Fitting a minibinder to a DUF2787 family protein

The surface covered by this binder was a helical stretch of a DUF2787 family protein from Gammaproteobacteria, together with neighbouring strands and loops. It mixed aromatic and other hydrophobic side chains with polar and charged ones. The structures and outcomes described here were all computed, and none was measured.

The target sequence: MKLLLNPTPFKLSPKFIIHLQQAIGNEEFDCEASSITLNFRDSSYSSEAGGYHPVEILLCKSGNQDKWSISYITDFAYYGFPYAELVKELDFDIEHFIFTTPYSKPMHINHESVKDMFNLWQRNFLTYLEFDAYDQVEVSAS

The starting binder, 88 residues long: MSKKEKLLKGLEALKEHFEEEAEEEGDEDAKEDAKKLEEIIKAYKEGKISPQEALAKLIEEVPDSKTAFLIIFQLSQSGYSPAEALEN

The predicted pose of the binder on its target:
């Protein structure tokens, strides 16, 4: 499947798009599907050992076009004491125009600080993909 | 990848981000931040400063409200808690 994306407020690297298409393109999905969820995980990641933070990306089909919209991109991290739990560290909720993180108050997705954070997050994510840091990549459609 | 190597890659990612901001936006603060990061990275690569010293220099020398969020996130990615970063 060739992945065509609607515009986002973020500067998407061509490599980012290629990696998403590679994760999807080898899977057989119901052609009537209206959403695709991608999950990237490092099975060795724990609060004790560290590792690569999980990522979830939701794509939603837009109207009658053969284009997908990124609904959200979420990065997770273990947080908390004495029992750490996996929580949302960066939540780029593009569909609802909001960015949330434990490090600040919520901000509108178009805020320049959010764009800066996305650029840095994308740089890291692409680097980790090139190192095969995620040993579990799950793609599902519905 | 070791925690030491992750910190180095994290510092390099921050520097590259600021270099891009400086070039594309003409941002003088980003240009200065990139230069400060270059010096920290060099000292860290050469073993002249510890990871803790590199973190302290980063927090002290590259601080504004926009960069604080980036630094905290990048340290988290490298396996350092925001509390560890802020207490030094």
């Amino acid at each position: 499947m060739k992945l065509l994306l609607n515009p986002t407020p973020f500067k998407l690297s061509p490599k980012f798009i290629i990696h998403l298409q590679q994760a999807i393109g080898n899977e057989e999905f119901d052609c009537e599907a209206s959403s695709i969820t991608l999950n990237f995980r490092d099975s060795s990641y724990s609060s004790e050992a560290g590792g690569y933070h999980p990522v979830e990306i939701l794509l939603c089909k837009s109207g009658n076009q053969d284009k997908w919209s990124i609904s959200y991109i979420t990065d997770f991290a273990y947080y908390g004491f004495p029992y750490a739990e996996l929580v949302k560290e960066l939540d780029f909720d593009i569909e609802h125009f909001i960015f949330t993180t434990p490090y600040s108050k919520p901000m509108h997705i178009n805020h320049e600080s959010v764009k800066d954070m996305f650029n840095l997050w994308q740089r890291n994510f692409l680097t980790y993909l090139e190192f095969d840091a995620y040993d579990q990549v799950e793609v599902s459609a519905s | 990848m070791s925690k030491k190597e992750k910190l180095l890659k994290g510092l390099e990612a921050l520097k590259e981000h600021f270099e891009e901001e400086a070039e594309e936006e003409g941002d003088e603060d980003a240009k200065e931040d990139a230069k400060k990061l270059e010096e920290i990275i060099k000292a860290y690569k050469e073993g002249k400063i510890s990871p803790q010293e590199a973190l302290a220099k980063l927090i002290e020398e590259v601080p504004d409200s926009k960069t604080a969020f980036l630094i905290i996130f990048q340290l988290s990615q490298s396996g350092y808690s925001p509390a560890e970063a802020l207490e030094n």

The binder met the target mainly through its first and fourth helices. At each step, a script mutated the best design so far, called the template, and the variant was compared with it.

The first step, E24D, ranked lower than the template. Glu24, on the binder's first helix, had formed a salt bridge with target Lys11. Aspartate keeps the charge but is one carbon shorter and less suited to a helix, and either difference may have mattered. The variant had no reliable pose from which to read new contacts.

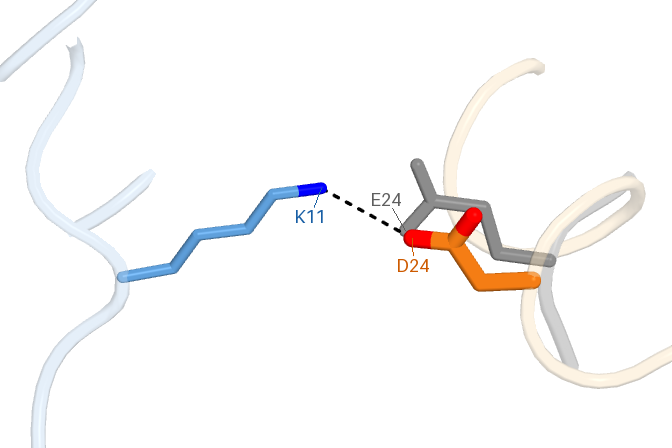
Binder mutation E24D beside target Lys11, with the old side chain in gray, the new one in orange and target residues in blue. The close-ups each come from a single predicted structure, whose polar contacts are dashed; some don't hold up in repeat predictions, and the text doesn't count them.

With E20R, predicted affinity was far lower. One turn earlier on the same helix, Glu20 had paired with target Lys11 and Arg123. Arginine put a positive charge where these positive partners had been, so repulsion is a likely reason that no dependable complex emerged.

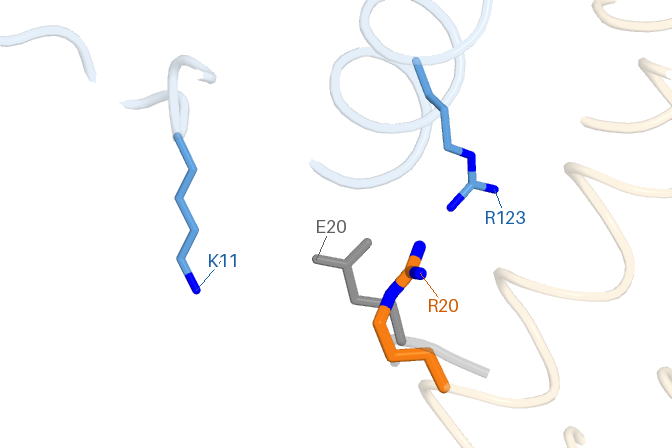
Binder mutation E20R with target Lys11 and Arg123.

E21G ranked far worse. Binder Glu21 had sat near target Asp116, and removing that like charge might have been expected to help. The contacts therefore did not explain the result, and the variant's placement was uncertain. Glycine's flexibility may have destabilized the first helix.

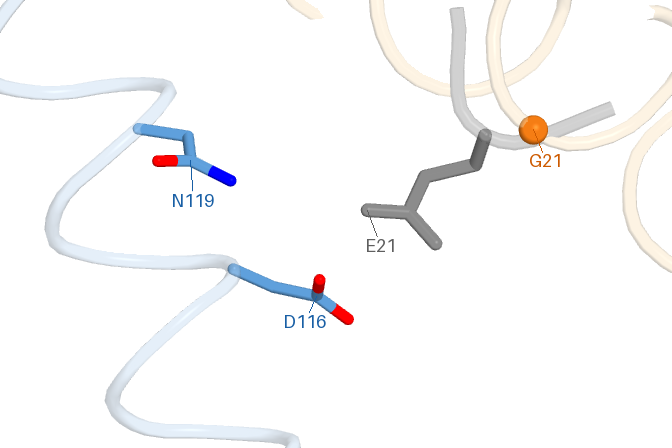
Binder mutation E21G near target Asp116 and Asn119.

On the fourth helix, L70P ranked far lower. Binder Leu70 had rested against target Asp116, Met117 and Leu120. Proline has less hydrophobic reach and lacks the backbone NH needed for helical hydrogen bonding. It probably disturbed both the contact and the helix, and the binder could not be placed with confidence.

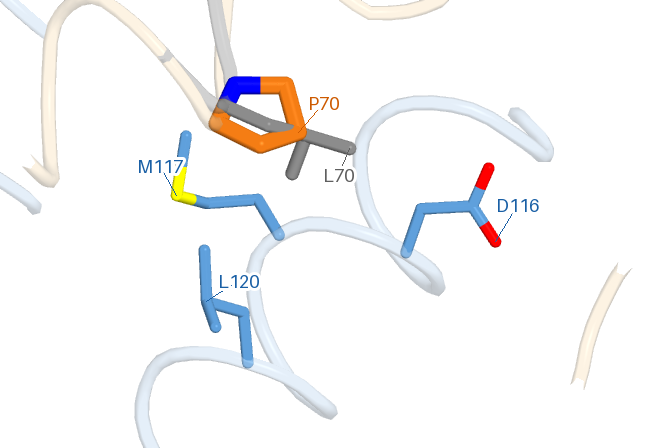
Binder mutation L70P facing target Asp116, Met117 and Leu120.

Predicted affinity was far lower for F73N. The ring of binder Phe73 had nestled among target Glu89, Leu90, Met117, Leu120 and Trp121, a mostly hydrophobic site spanning strand and helix. A small, polar asparagine would fill it poorly, and no convincing pose was found.

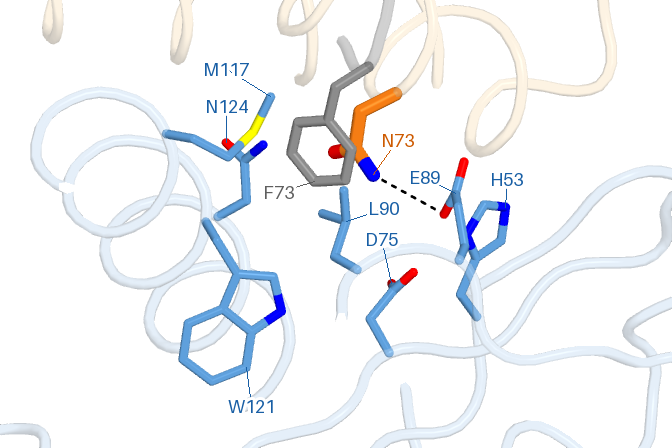
Binder mutation F73N among target residues including Glu89, Leu90, Met117 and Trp121.

F73V also ranked far worse, again without a settled pose. Valine kept this binder position hydrophobic but is much smaller than phenylalanine and less comfortable in a helix. Together with the asparagine result, this suggested that the site needed the ring's bulk or shape.

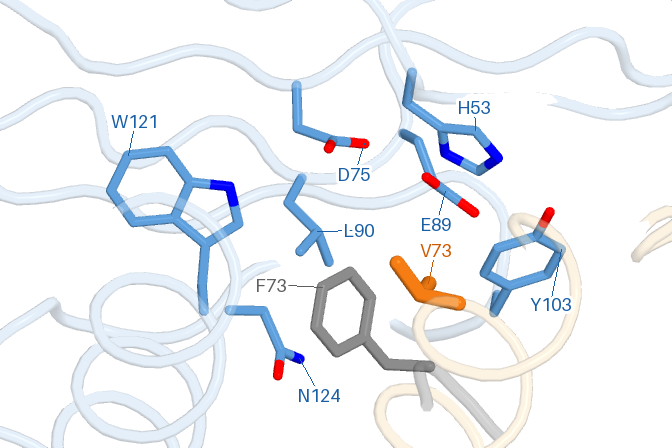
Binder mutation F73V with target residues including Glu89, Leu90 and Trp121.

F69L ranked far higher and became the template. On the fourth helix, Phe69 had touched target Ser104 and Met107, whereas Leu69 lay against Tyr103 and Ser104. Elsewhere, binder His17 gained contact with target Leu120, and binder Lys6 lost its packing against target Tyr52. The smaller side chain may have fitted this target loop better, letting the binder settle a little differently.

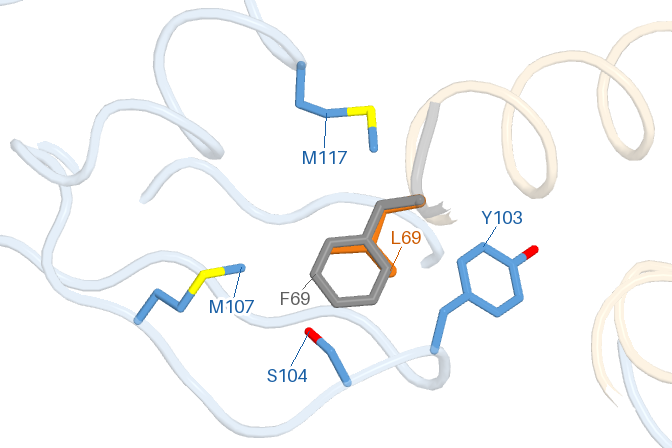
Binder mutation F69L beside target Tyr103, Ser104, Met107 and Met117.

The combination of E16Q, F73N, Q74L and Q77M ranked far lower, with no trustworthy pose. Binder Glu16 had formed a salt bridge with target Arg123, and binder Phe73 had filled the hydrophobic site. On the fourth helix, Gln74 had touched target Leu120 and hydrogen bonded to Asn124, while Gln77 had hydrogen bonded to target His53, Asp75 and Tyr128. The replacements gave up a charge, a ring and polar amides all at once. F73N had been costly alone and could have been enough here, so little could be learned about the others.

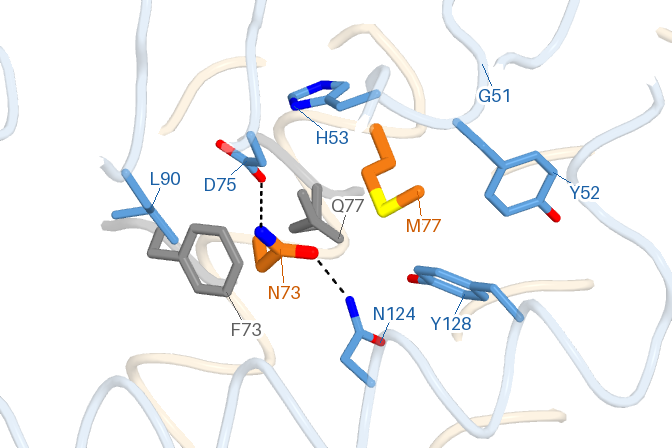
Binder mutations F73N and Q77M with target residues including His53, Asp75, Leu90, Asn124 and Tyr128.

Q77F by itself gave a far lower predicted affinity. Phenylalanine cannot make the side-chain hydrogen bonds that binder Gln77 had made with target His53, Asp75 and Tyr128. In this template the ring apparently did not make up for them, although the pose was too uncertain to show why.

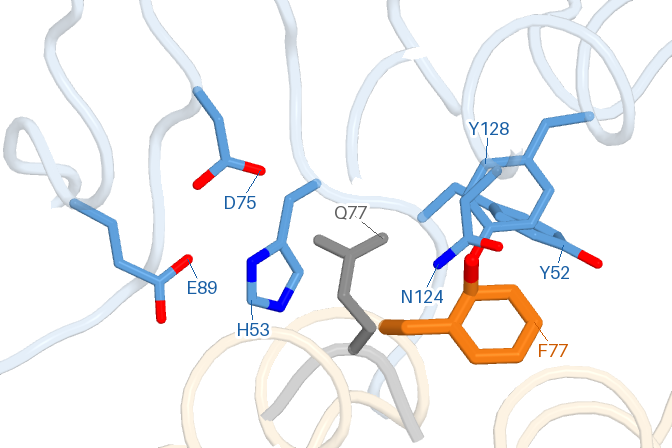
Binder mutation Q77F near target His53, Asp75, Asn124 and Tyr128.

L75I ranked better and was carried forward. Neither leucine nor isoleucine at this position in the binder's fourth helix had a lasting contact with the target. Compared with the template, however, binder Lys6 gained a hydrogen bond to the backbone of target Gly51, binder Leu14 gained contact with target Leu120, and binder Gln77 added a hydrogen bond to target Asn124. The effect was presumably indirect, perhaps through altered packing within the binder.

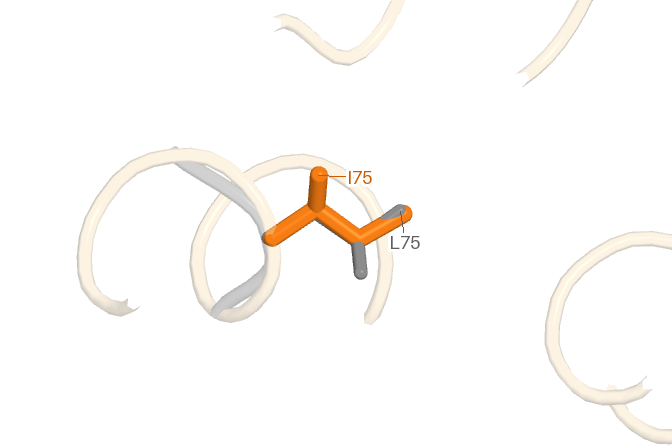
Binder mutation L75I, with no target residue close enough to be drawn.

On the new template, Q77F ranked far worse once more. Binder Gln77 had by now been hydrogen bonding to target His53, Asp75, Asn124 and Tyr128, and also leaning against Tyr128. The variant lacked a reliable pose, so L75I had evidently not been enough to accommodate the ring.

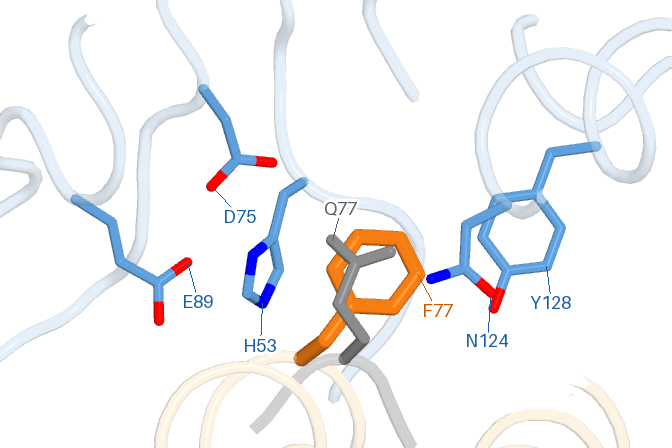
Binder mutation Q77F with target His53, Asp75, Glu89, Asn124 and Tyr128.

D33N, V62I, Q77F and A83E together ranked higher, and all four entered the template. In place of glutamine's side-chain hydrogen bonds, binder Phe77 packed against target His53, Asp75, Trp121, Asn124 and Tyr128, and made a backbone hydrogen bond with Tyr128. Those aromatic neighbours are plausible company for a ring. Binder Met1 also gained a backbone hydrogen bond with target Tyr52 and contact with Tyr128.

Binder positions 33, in the second helix, and 62, in a loop, had no persistent target contact before or after. Glu83, in the fifth helix, only grazed target Tyr79. Since Q77F alone had ranked far worse on the same template, one or more of these companions evidently changed how it was tolerated. The contacts did not reveal which or how, and the gain belonged to the group.

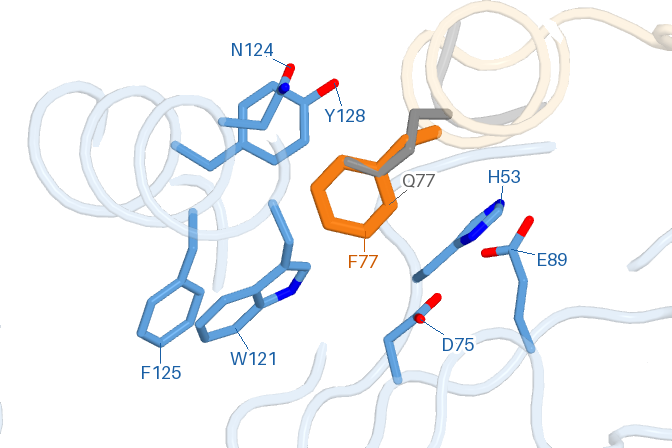
Binder mutation Q77F among target residues including His53, Asp75, Trp121, Asn124 and Tyr128.

Predicted affinity was far lower for the combination of M1K, K9D, E24K and F77W. Binder Met1 had lain against target Tyr52, Tyr128 and Phe131, and binder Lys9, on the first helix, against target Thr127 and Phe131. The mutations put a charge in that aromatic patch, shortened the side chain at position 9, reversed the charge facing target Lys11 and enlarged the ring at position 77. Any of these could have hurt, and with no credible pose their effects could not be separated.

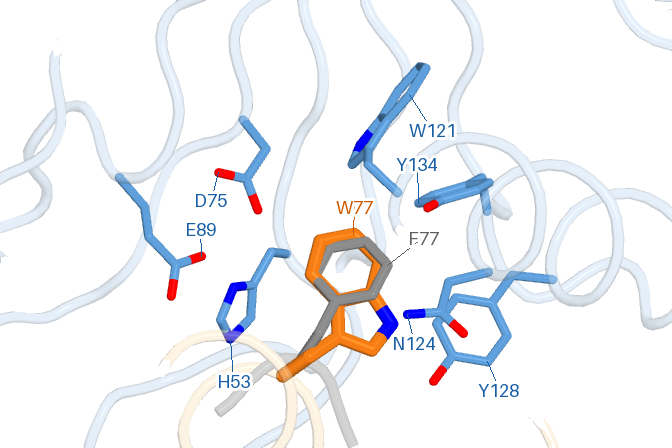
Binder mutation F77W with target residues including His53, Trp121, Tyr128 and Tyr134.

E16R ranked far lower. Glu16, on the binder's first helix, had both lain alongside target Arg123 and formed a salt bridge with it. The variant's placement was unresolved, but as at position 20, exchanging attraction for repulsion is the likely explanation.

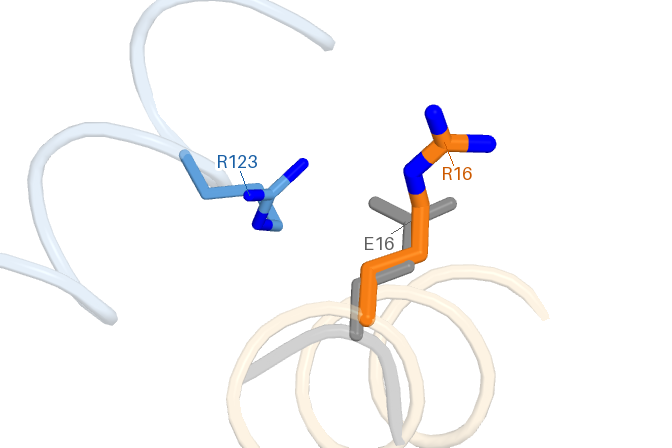
Binder mutation E16R next to target Arg123.

With L69Y, the design ranked far worse and no longer had a dependable pose. Binder Leu69 had fitted against target Tyr103 and Ser104. Both phenylalanine and tyrosine had now fared far worse than leucine here, suggesting that an aromatic ring was too bulky or rigid for this loop.

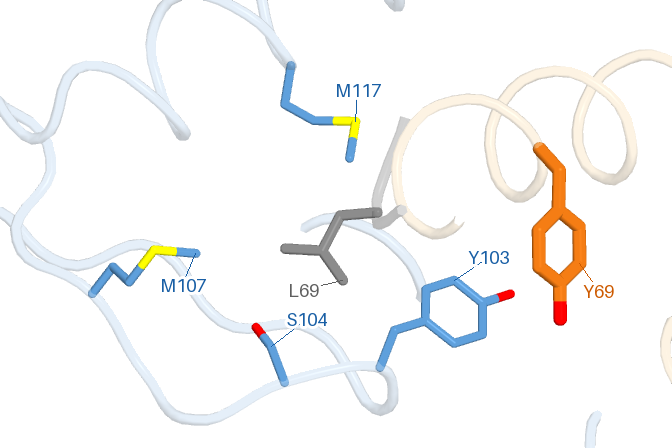
Binder mutation L69Y, laid onto the earlier design's pose, beside target Tyr103, Ser104, Met107 and Met117.

M1F gave a far lower predicted affinity. At the binder's N-terminus, Met1 had tucked against target Tyr52, Tyr128 and Phe131, with a backbone hydrogen bond to Tyr52. Another ring might seem a natural match, but flexible methionine may have followed this surface more easily. The uncertain pose left that unconfirmed.

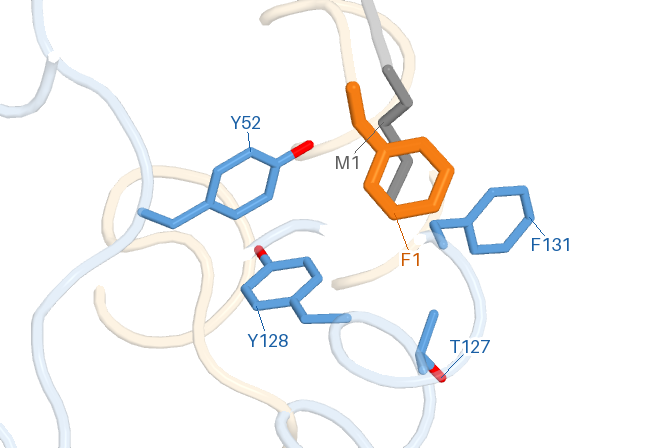
Binder mutation M1F, laid onto the earlier design's pose, near target Tyr52, Thr127, Tyr128 and Phe131.

The best design overall carried D33N, V62I, F69L, L75I, Q77F and A83E. It ranked far higher than the starting binder, and its interface was predicted with confidence.

Its sequence: MSKKEKLLKGLEALKEHFEEEAEEEGDEDAKENAKKLEEIIKAYKEGKISPQEALAKLIEEIPDSKTALLIIFQISFSGYSPEEALEN

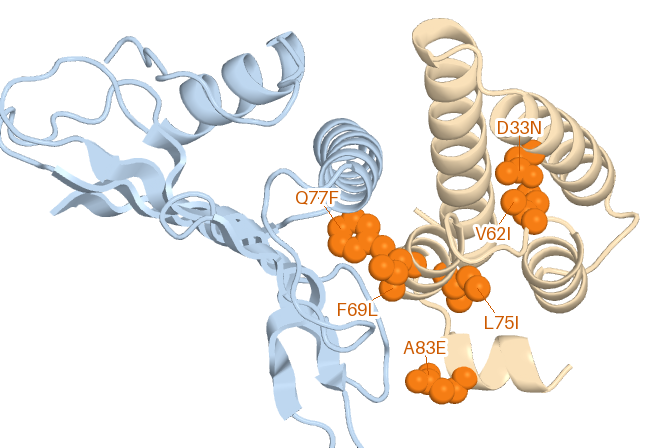
The final complex, with the target in pale blue, the binder in pale orange and the side chains that differ from the start as orange spheres.

For this target, the predictions favored a hydrophobic face on the binder's fourth helix: Phe73 in the site formed by target Leu90, Met117, Leu120 and Trp121, Leu70 beside it, and leucine rather than an aromatic at position 69, against the target's Tyr103 loop. Binder position 77 worked as a hydrogen-bonding glutamine, and phenylalanine was favored there only in the company of D33N, V62I and A83E. Isoleucine was preferred at binder position 75, despite having no steady target contact.

Along the first helix, the predictions favored glutamates at positions 16, 20 and 24, facing target Arg123 and Lys11, and just before that helix a flexible Met1 against the target's aromatic patch. They disfavored reversing or shortening those acidic side chains, shrinking Phe73, putting a ring at position 1, and introducing glycine or proline into the helices that met the target.